Client: The target is a carrier domain-containing protein from Alphaproteobacteria, with this sequence: MTTTLDRICANPLILDLLGAPEAKPDPSLKLVEDFHLDSLDMVELAMALEEEFQVEIPDEDWENAADMSLTQVAELVDRRVAVEQAKVAARAEAVKGR

The starting design is a 65-residue minibinder: RSLARLKALARRFEARMAEIMRELAAVPESDEEERERLIHRIEHLAREYNKVLEKIAEAEAEEAQ

Predicted complex (target, then binder):
């Protein structure tokens, strides 16, 4: 079974951003403090996540990016996936009721 | 960050902004909150895109020396 964190750590664009192209990064490490991501890297990360998981992550969800670890990124993605799944279910119900 | 990677990143920014502009065009005018959210997102991406273009210009200037 593949977790959200496993998928993040397997994405080659994300691994390249983190400087860990083959090694699975330690999920407790922080984006800014440990991986030294700058603002451009953060936007690139967000785009890669949105593409991988087919979700939207609003800028507001990155307010605390300086303190975020990879584990917290996976939790953010899980939250956005749940939102997107709820939208899809609502649309499917509306179609059925028409 | 190599020049080739910067150019690929610029193309990704361009594609993402184009996608969001299409989403904005489909949002009803009455949905002000969603329209503002998408506009804000486009503006943020445009600022970062310009930084990528600046880095590309710097890298190309260095190659010309």
């Amino acid at each position: 079974m593949t977790t959200t964190l496993d998928r993040i750590c397997a994405n080659p664009l994300i691994l390249d951003l983190l400087g860990a192209p083959e090694a699975k990064p330690d999920p407790s490490l922080k984006l800014v403090e440990d991986f030294h991501l700058d603002s451009l890297d953060m936007v690139e990360l967000a785009m890669a996540l949105e593409e991988e998981f087919q979700v939207e992550i609003p800028d507001e969800d990155w307010e605390n990016a300086a303190d975020m670890s990879l584990t917290q990124v996976a939790e953010l993605v899980d939250r956005r996936v749940a939102v997107e799944q709820a939208k899809v279910a609502a649309r499917a119900e509306a179609v059925k009721g028409r | 960050r190599s020049l080739a990677r910067l150019k690929a990143l610029a193309r990704r920014f361009e594609a993402r902004m184009a996608e969001i502009m299409r989403e904005l065009a489909a949002v009803p005018e009455s949905d002000e909150e969603e329209r503002e959210r998408l506009i804000h997102r486009i503006e943020h991406l445009a600022r970062e895109y310009n930084k990528v273009l600046e880095k590309i210009a710097e890298a190309e200037a260095e190659e010309a020396q």

What site does it cover?

Consultant: A mostly helical surface, where the target's hydrophobic Leu40, Val43 and Met47 lie among acidic residues such as Glu44, Glu50 and Glu56. Two binder helices face it. Every structure and binding effect here is computed, not measured. Each mutant is built on and compared with the incumbent, the best design so far.

Client: Does Lys55→Asn give the target a stronger partner?

Consultant: No, an equivalent one is predicted, so the starting design stays. Either side chain on helix 2 rests against the target's Leu40. Binder Val52 loses its contact there, while binder Asp31 and Glu34 reach the target's Arg91, with no apparent net benefit.

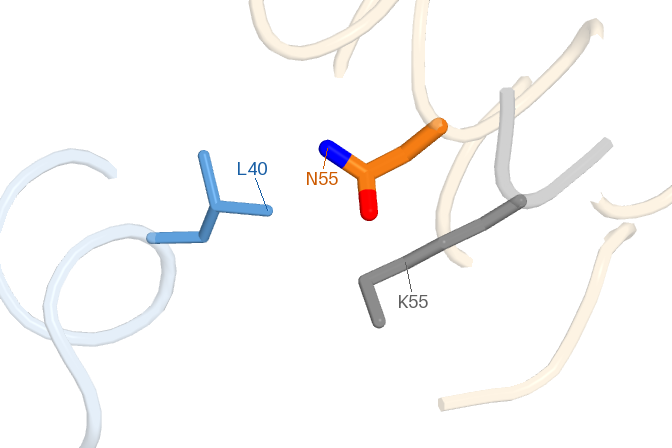
Lys55→Asn beside target Leu40, with the old side chain gray, the new one orange and target residues blue. Throughout, dashed lines are the polar contacts of just the one model drawn; the text follows the consensus of the predictions, so the two can differ.

Client: Does Arg12→Ile weaken or strengthen the binder's grip?

Consultant: It weakens the predicted grip and is dropped. From helix 1, Arg12 forms salt bridges with the target's Glu44 and Glu51 and touches Met47. The mutant has no reliable bound pose, plausibly because a short, uncharged isoleucine cannot pair with those acids.

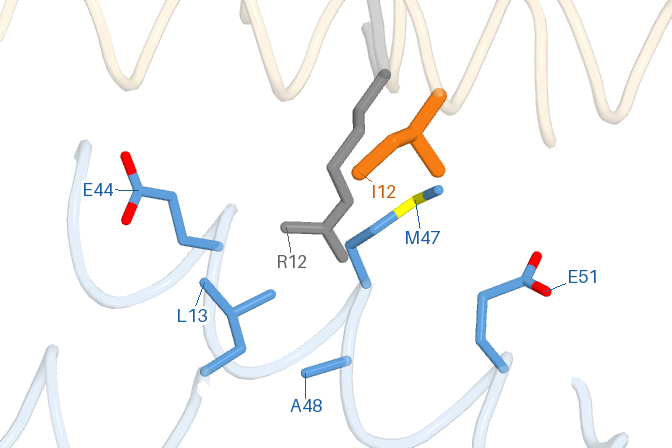
Arg12→Ile near target Glu44, Met47 and Glu51.

Client: Does the Arg12→Trp mutant gain or lose affinity?

Consultant: It loses a great deal of predicted affinity, so Arg12 stays. Again the binder cannot be placed with confidence. Tryptophan offers plenty of surface but no charge, which suggests that bulk cannot replace the salt bridges.

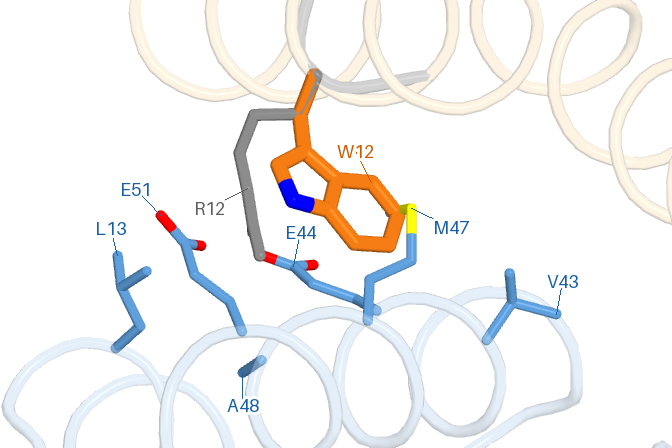
Arg12→Trp, overlaid on the earlier design's pose, near target Glu44, Met47 and Glu51.

Client: Is binding better after Arg16→Lys, or not?

Consultant: Better, by prediction, and this becomes the incumbent. Lysine on helix 1 keeps the salt bridge to the target's Glu50 and adds packing against Met47. Binder Glu48 also meets target Ser39 and hydrogen-bonds to the Leu40 backbone. These gains seem to outweigh losing the bridge from binder Arg12 to target Glu51.

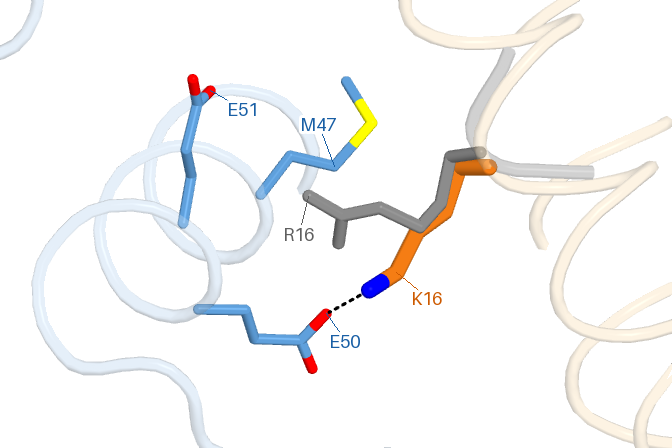
Arg16→Lys with target Met47, Glu50 and Glu51.

Client: Is Arg12→Tyr + His44→Trp enhancing, neutral or detrimental for affinity?

Consultant: Strongly detrimental in the predictions, so neither is kept. In the incumbent, Arg12 pairs with target Glu44, and His44 on helix 2 hydrogen-bonds to target Asp59. The mutant's pose is uncertain. Losing the arginine is a likely cause, though the tryptophan may contribute.

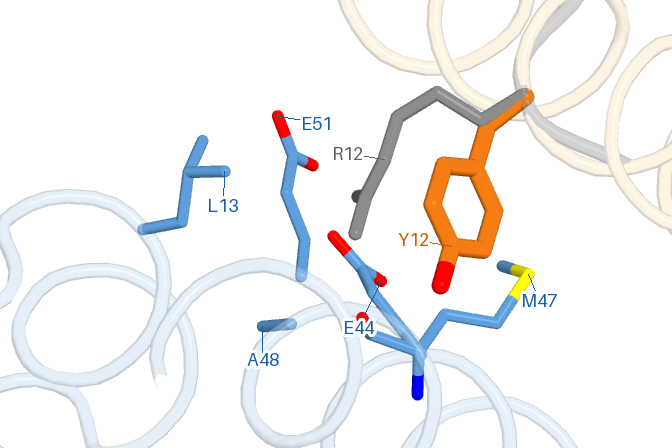
Arg12→Tyr, overlaid on the earlier design's pose, near target Glu44, Met47 and Glu51.

Client: Does Arg5→Lys + His44→Phe make a stronger partner than the incumbent?

Consultant: Yes, a stronger one is predicted, and both carry forward. On helix 1, Lys5 keeps the bridge to target Asp16 but gives up Glu44. Phe44 trades the hydrogen bond for nonpolar contact with target Val43, while binder Glu48 lets go of target Ser39 and Leu40. Covering the valine may drive the gain, but neither substitution appears alone.

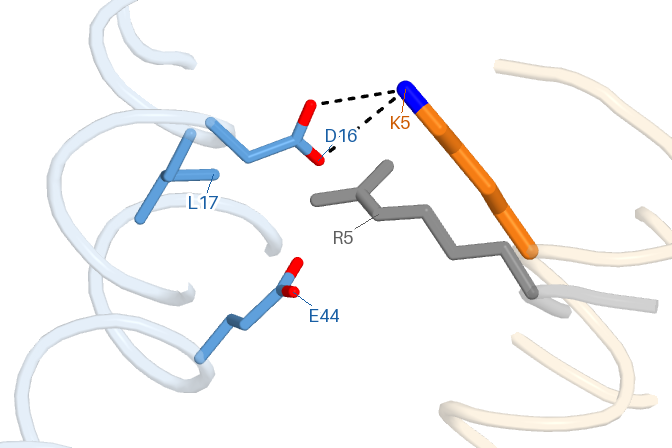
Arg5→Lys with target Asp16, Leu17 and Glu44.

Client: What does Ile39→Thr + Leu45→Phe do to the grip?

Consultant: It strengthens the modelled grip, giving a new incumbent. Both sit on helix 2, where position 39 has no lasting target contact either way. Leu45 only grazes the target's Val43 and Met47, whereas phenylalanine packs against both. The larger ring probably fills space over this hydrophobic patch, although an effect of Thr39 cannot be excluded.

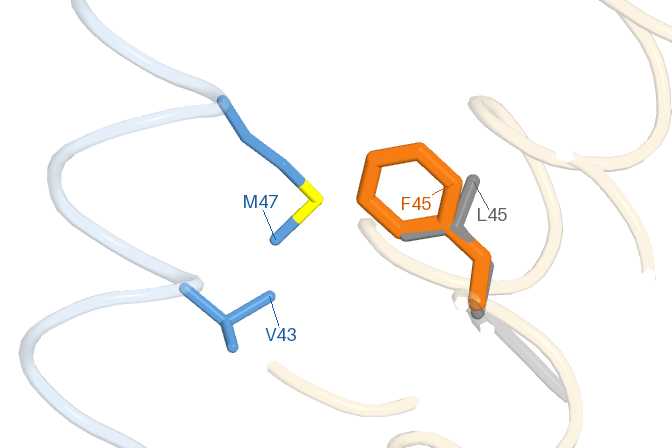
Leu45→Phe with target Val43 and Met47.

Client: Does Glu48→Tyr + Ala59→Lys + Ala64→Gly gain or lose affinity?

Consultant: Neither; predicted affinity is conserved, and the incumbent stands. Glu48 touches the target's Val43, and tyrosine extends that to Ser39 and Leu40. Positions 59 and 64, farther along helix 2, make no steady contact before or after. A wider footprint need not mean a better design.

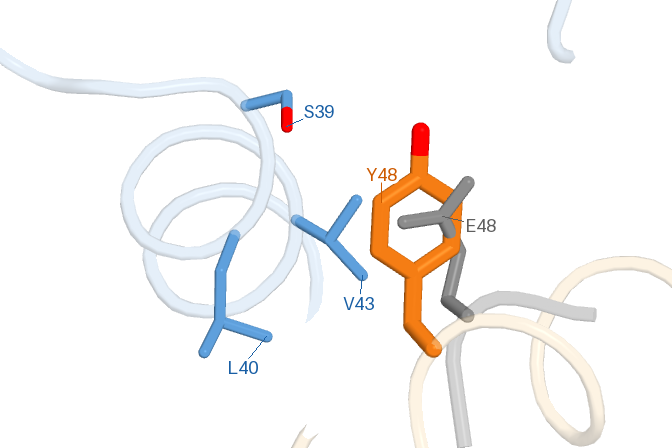
Glu48→Tyr with target Ser39, Leu40 and Val43.

Client: Is binding better after Phe13→Ile + Glu48→Asn + Val52→Ala?

Consultant: Yes, predicted binding improves, and all three are adopted. Ile13 on helix 1 gives up target Leu40 but holds Val43 and Met47. Asn48 still meets target Val43, and Ala52 still meets Leu40. Binder Lys51 now hydrogen-bonds to target Ser39 and lies against Leu40. Smaller side chains may let the helices settle more snugly, but the credit belongs to the set.

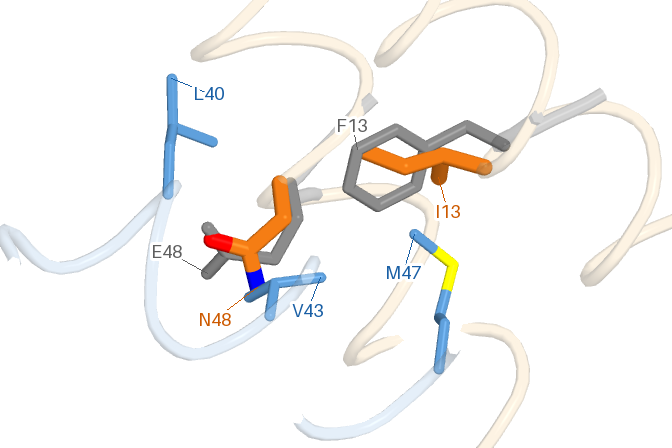
Phe13→Ile + Glu48→Asn with target Leu40, Val43 and Met47.

Client: How would you classify Phe45→Met + Lys55→Met?

Consultant: Detrimental to computed affinity, so it is set aside. Met45 still touches target Val43 and Met47, Met55 still touches Leu40, and binder Asn48 gains contact with that leucine. The contacts do not explain the loss; perhaps flexible methionine fills the patch less well than a rigid ring.

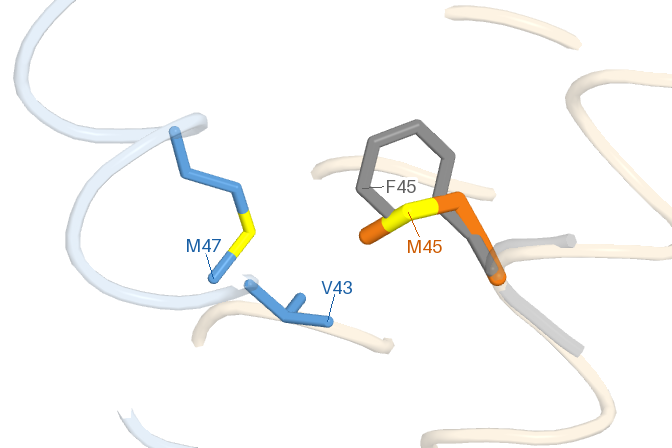
Phe45→Met with target Val43 and Met47.

Client: Does the target get a stronger partner from Lys16→Arg + Arg41→Met?

Consultant: No, a far weaker one is predicted, and the incumbent holds. Arg41 on helix 2 bridges the target's Glu50 and Glu56, while methionine scarcely reaches Glu56. Position 16 leaves target Met47 and Glu50 to pair with Glu56. Glu50 thus loses both positive partners, a likely source of the damage.

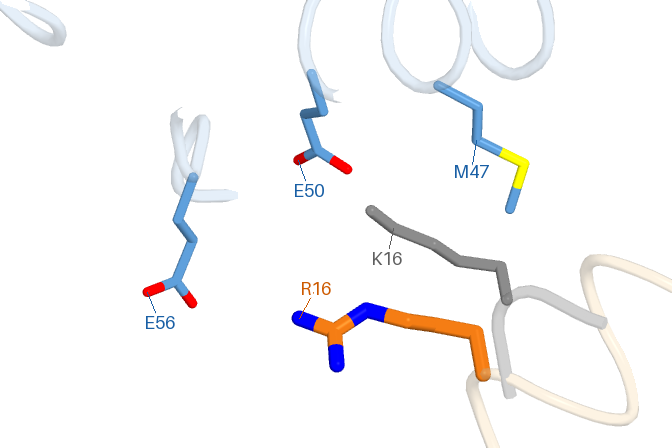
Lys16→Arg with target Met47, Glu50 and Glu56.

Client: Does Leu9→Val + Phe44→Ala + Ala52→Gly tighten or loosen the grip?

Consultant: It greatly loosens the predicted grip and is discarded. Val9 on helix 1 keeps target Glu44 but loses Leu40, Ala44 keeps target Asp59 but loses Val43, and Gly52 hardly meets Leu40. Binder Lys51 also leaves target Ser39 and Leu40. A new bridge from binder Lys55 to target Asp38 apparently cannot repay so much lost packing, and glycine may also destabilize the helix.

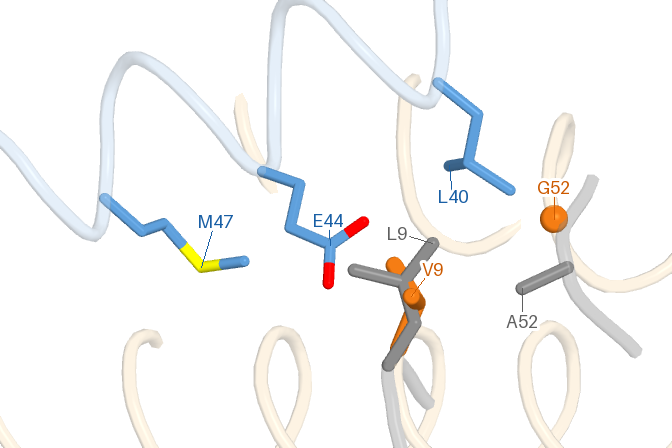
Leu9→Val + Ala52→Gly with target Leu40, Glu44 and Met47.

Client: Is affinity gained or lost with Arg41→Lys + Phe45→Tyr?

Consultant: A large loss is predicted, so neither is retained. Lys41 keeps the charge but loses the bridges to target Glu50 and Glu56, perhaps lacking arginine's reach and broad hydrogen-bonding tip. Tyr45 still covers target Val43 and Met47, though binder Ile13 slips off Val43. A hydroxyl near that nonpolar patch could share the blame.

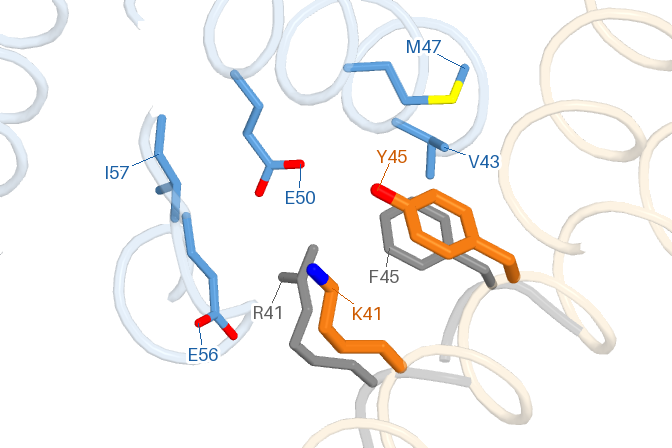
Arg41→Lys + Phe45→Tyr with target Val43, Met47, Glu50 and Glu56.

Client: Is binding any better after Leu6→Met + Lys55→Val?

Consultant: Not better; it is predicted to be about the same, and the incumbent remains. Met6 on helix 1 turns a glancing touch on the target's Leu40 into packing, while Val55 largely withdraws from that residue. The changes may cancel, or both may matter little.

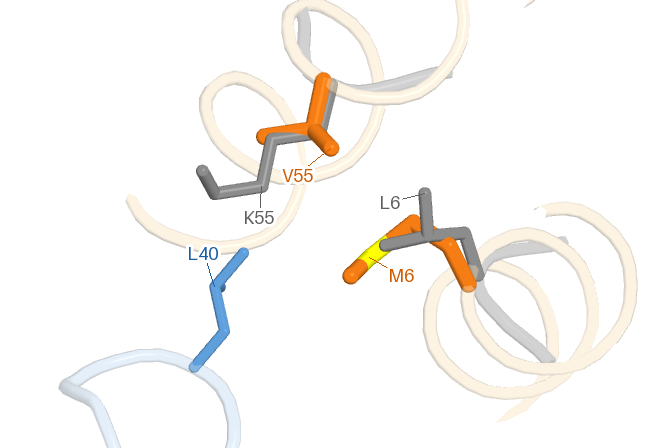
Leu6→Met + Lys55→Val with target Leu40.

Client: Is Ile13→Phe + Lys16→Arg + Phe44→Met + Lys51→Glu enhancing, neutral or detrimental?

Consultant: Severely detrimental to expected affinity, so none is kept. Phe13 regains target Leu40, binder Arg12 and Arg16 both add bridges to target Glu51, and Arg12 touches Met47. However, Met44 loses target Asp59, position 51 loses its hydrogen bond to target Ser39, and binder Leu9 and Ala52 come off Leu40. The binder may sit differently, and swapping a positive charge for a negative one probably suits this acidic surface poorly.

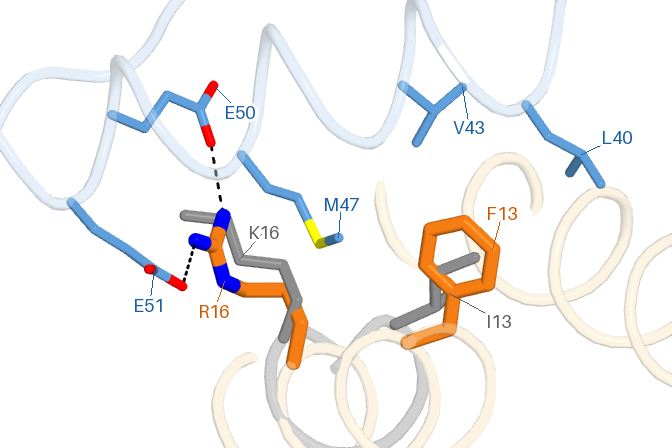
Ile13→Phe + Lys16→Arg with target Leu40, Val43, Met47, Glu50 and Glu51.

Client: Does Glu34→Asp + Glu43→Asn + Lys51→Leu + Lys55→Asn make a stronger partner?

Consultant: Yes, stronger by prediction, and it becomes the incumbent. All four lie on helix 2, with 34 and 43 making no persistent target contact. Leu51 gives up the hydrogen bond to target Ser39 but, like Asn55, stays against Leu40. Binder Arg37 adds packing on target Glu56. Leucine against leucine is a plausible benefit, though it is not isolated here.

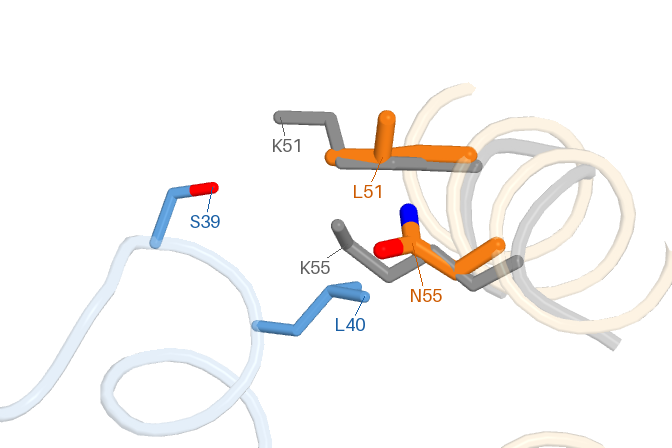
Lys51→Leu + Lys55→Asn with target Ser39 and Leu40.

Client: Does Arg12→Asn + Arg41→Met + Phe44→Leu + Phe45→Ala weaken or strengthen the grip?

Consultant: It sharply weakens the predicted grip and is rejected. It removes the arginines pairing with target Glu44, Glu50 and Glu56, along with the rings covering Val43, Met47 and Asp59. No trustworthy pose emerges, presumably because charge pairing and packing suffer together.

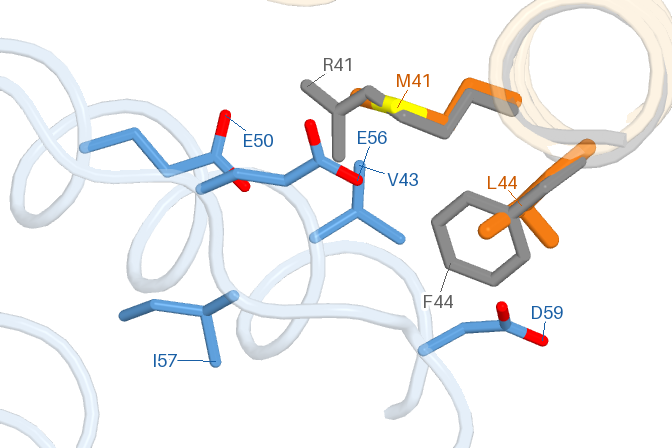
Arg41→Met + Phe44→Leu, overlaid on the earlier design's pose, near target Val43, Glu50, Glu56 and Asp59.

Client: Which design is best overall?

Consultant: The last incumbent: RSLAKLKALARRIEAKMAEIMRELAAVPESDEEDRERLTHRINFFARNYNLALENIAEAEAEEAQ

It carries Arg5→Lys + Phe13→Ile + Arg16→Lys + Glu34→Asp + Ile39→Thr + Glu43→Asn + His44→Phe + Leu45→Phe + Glu48→Asn + Lys51→Leu + Val52→Ala + Lys55→Asn. Its predicted binding is far better than the starting design's, and its interface is modelled with confidence.

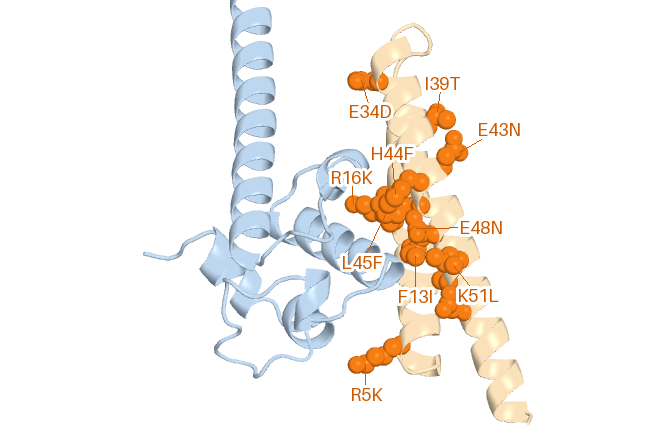
The final complex, with the target pale blue, the binder pale orange and side chains that differ from the start as orange spheres.

Client: What does this target want from a binder?

Consultant: The predictions favor a fitted hydrophobic centre bordered by positive charge. Binder Ile13, Phe44 and Phe45 cover the patch formed by target Val43 and Met47, while binder Leu9, Leu51 and a small Ala52 gather around target Leu40. At the border, they favor Arg12 for target Glu44, Lys16 for target Glu50, and Arg41 for both Glu50 and Glu56, with binder Arg1, Lys5 and Arg37 pairing with further acids. Binder position 55 appears tolerant.

They argue against uncharged replacements for Arg12. On the less direct evidence of combined substitutions, they also disfavor replacing Arg41 even with lysine, exchanging either central phenylalanine, trimming positions 9 and 52 further, or placing an acid at binder position 51.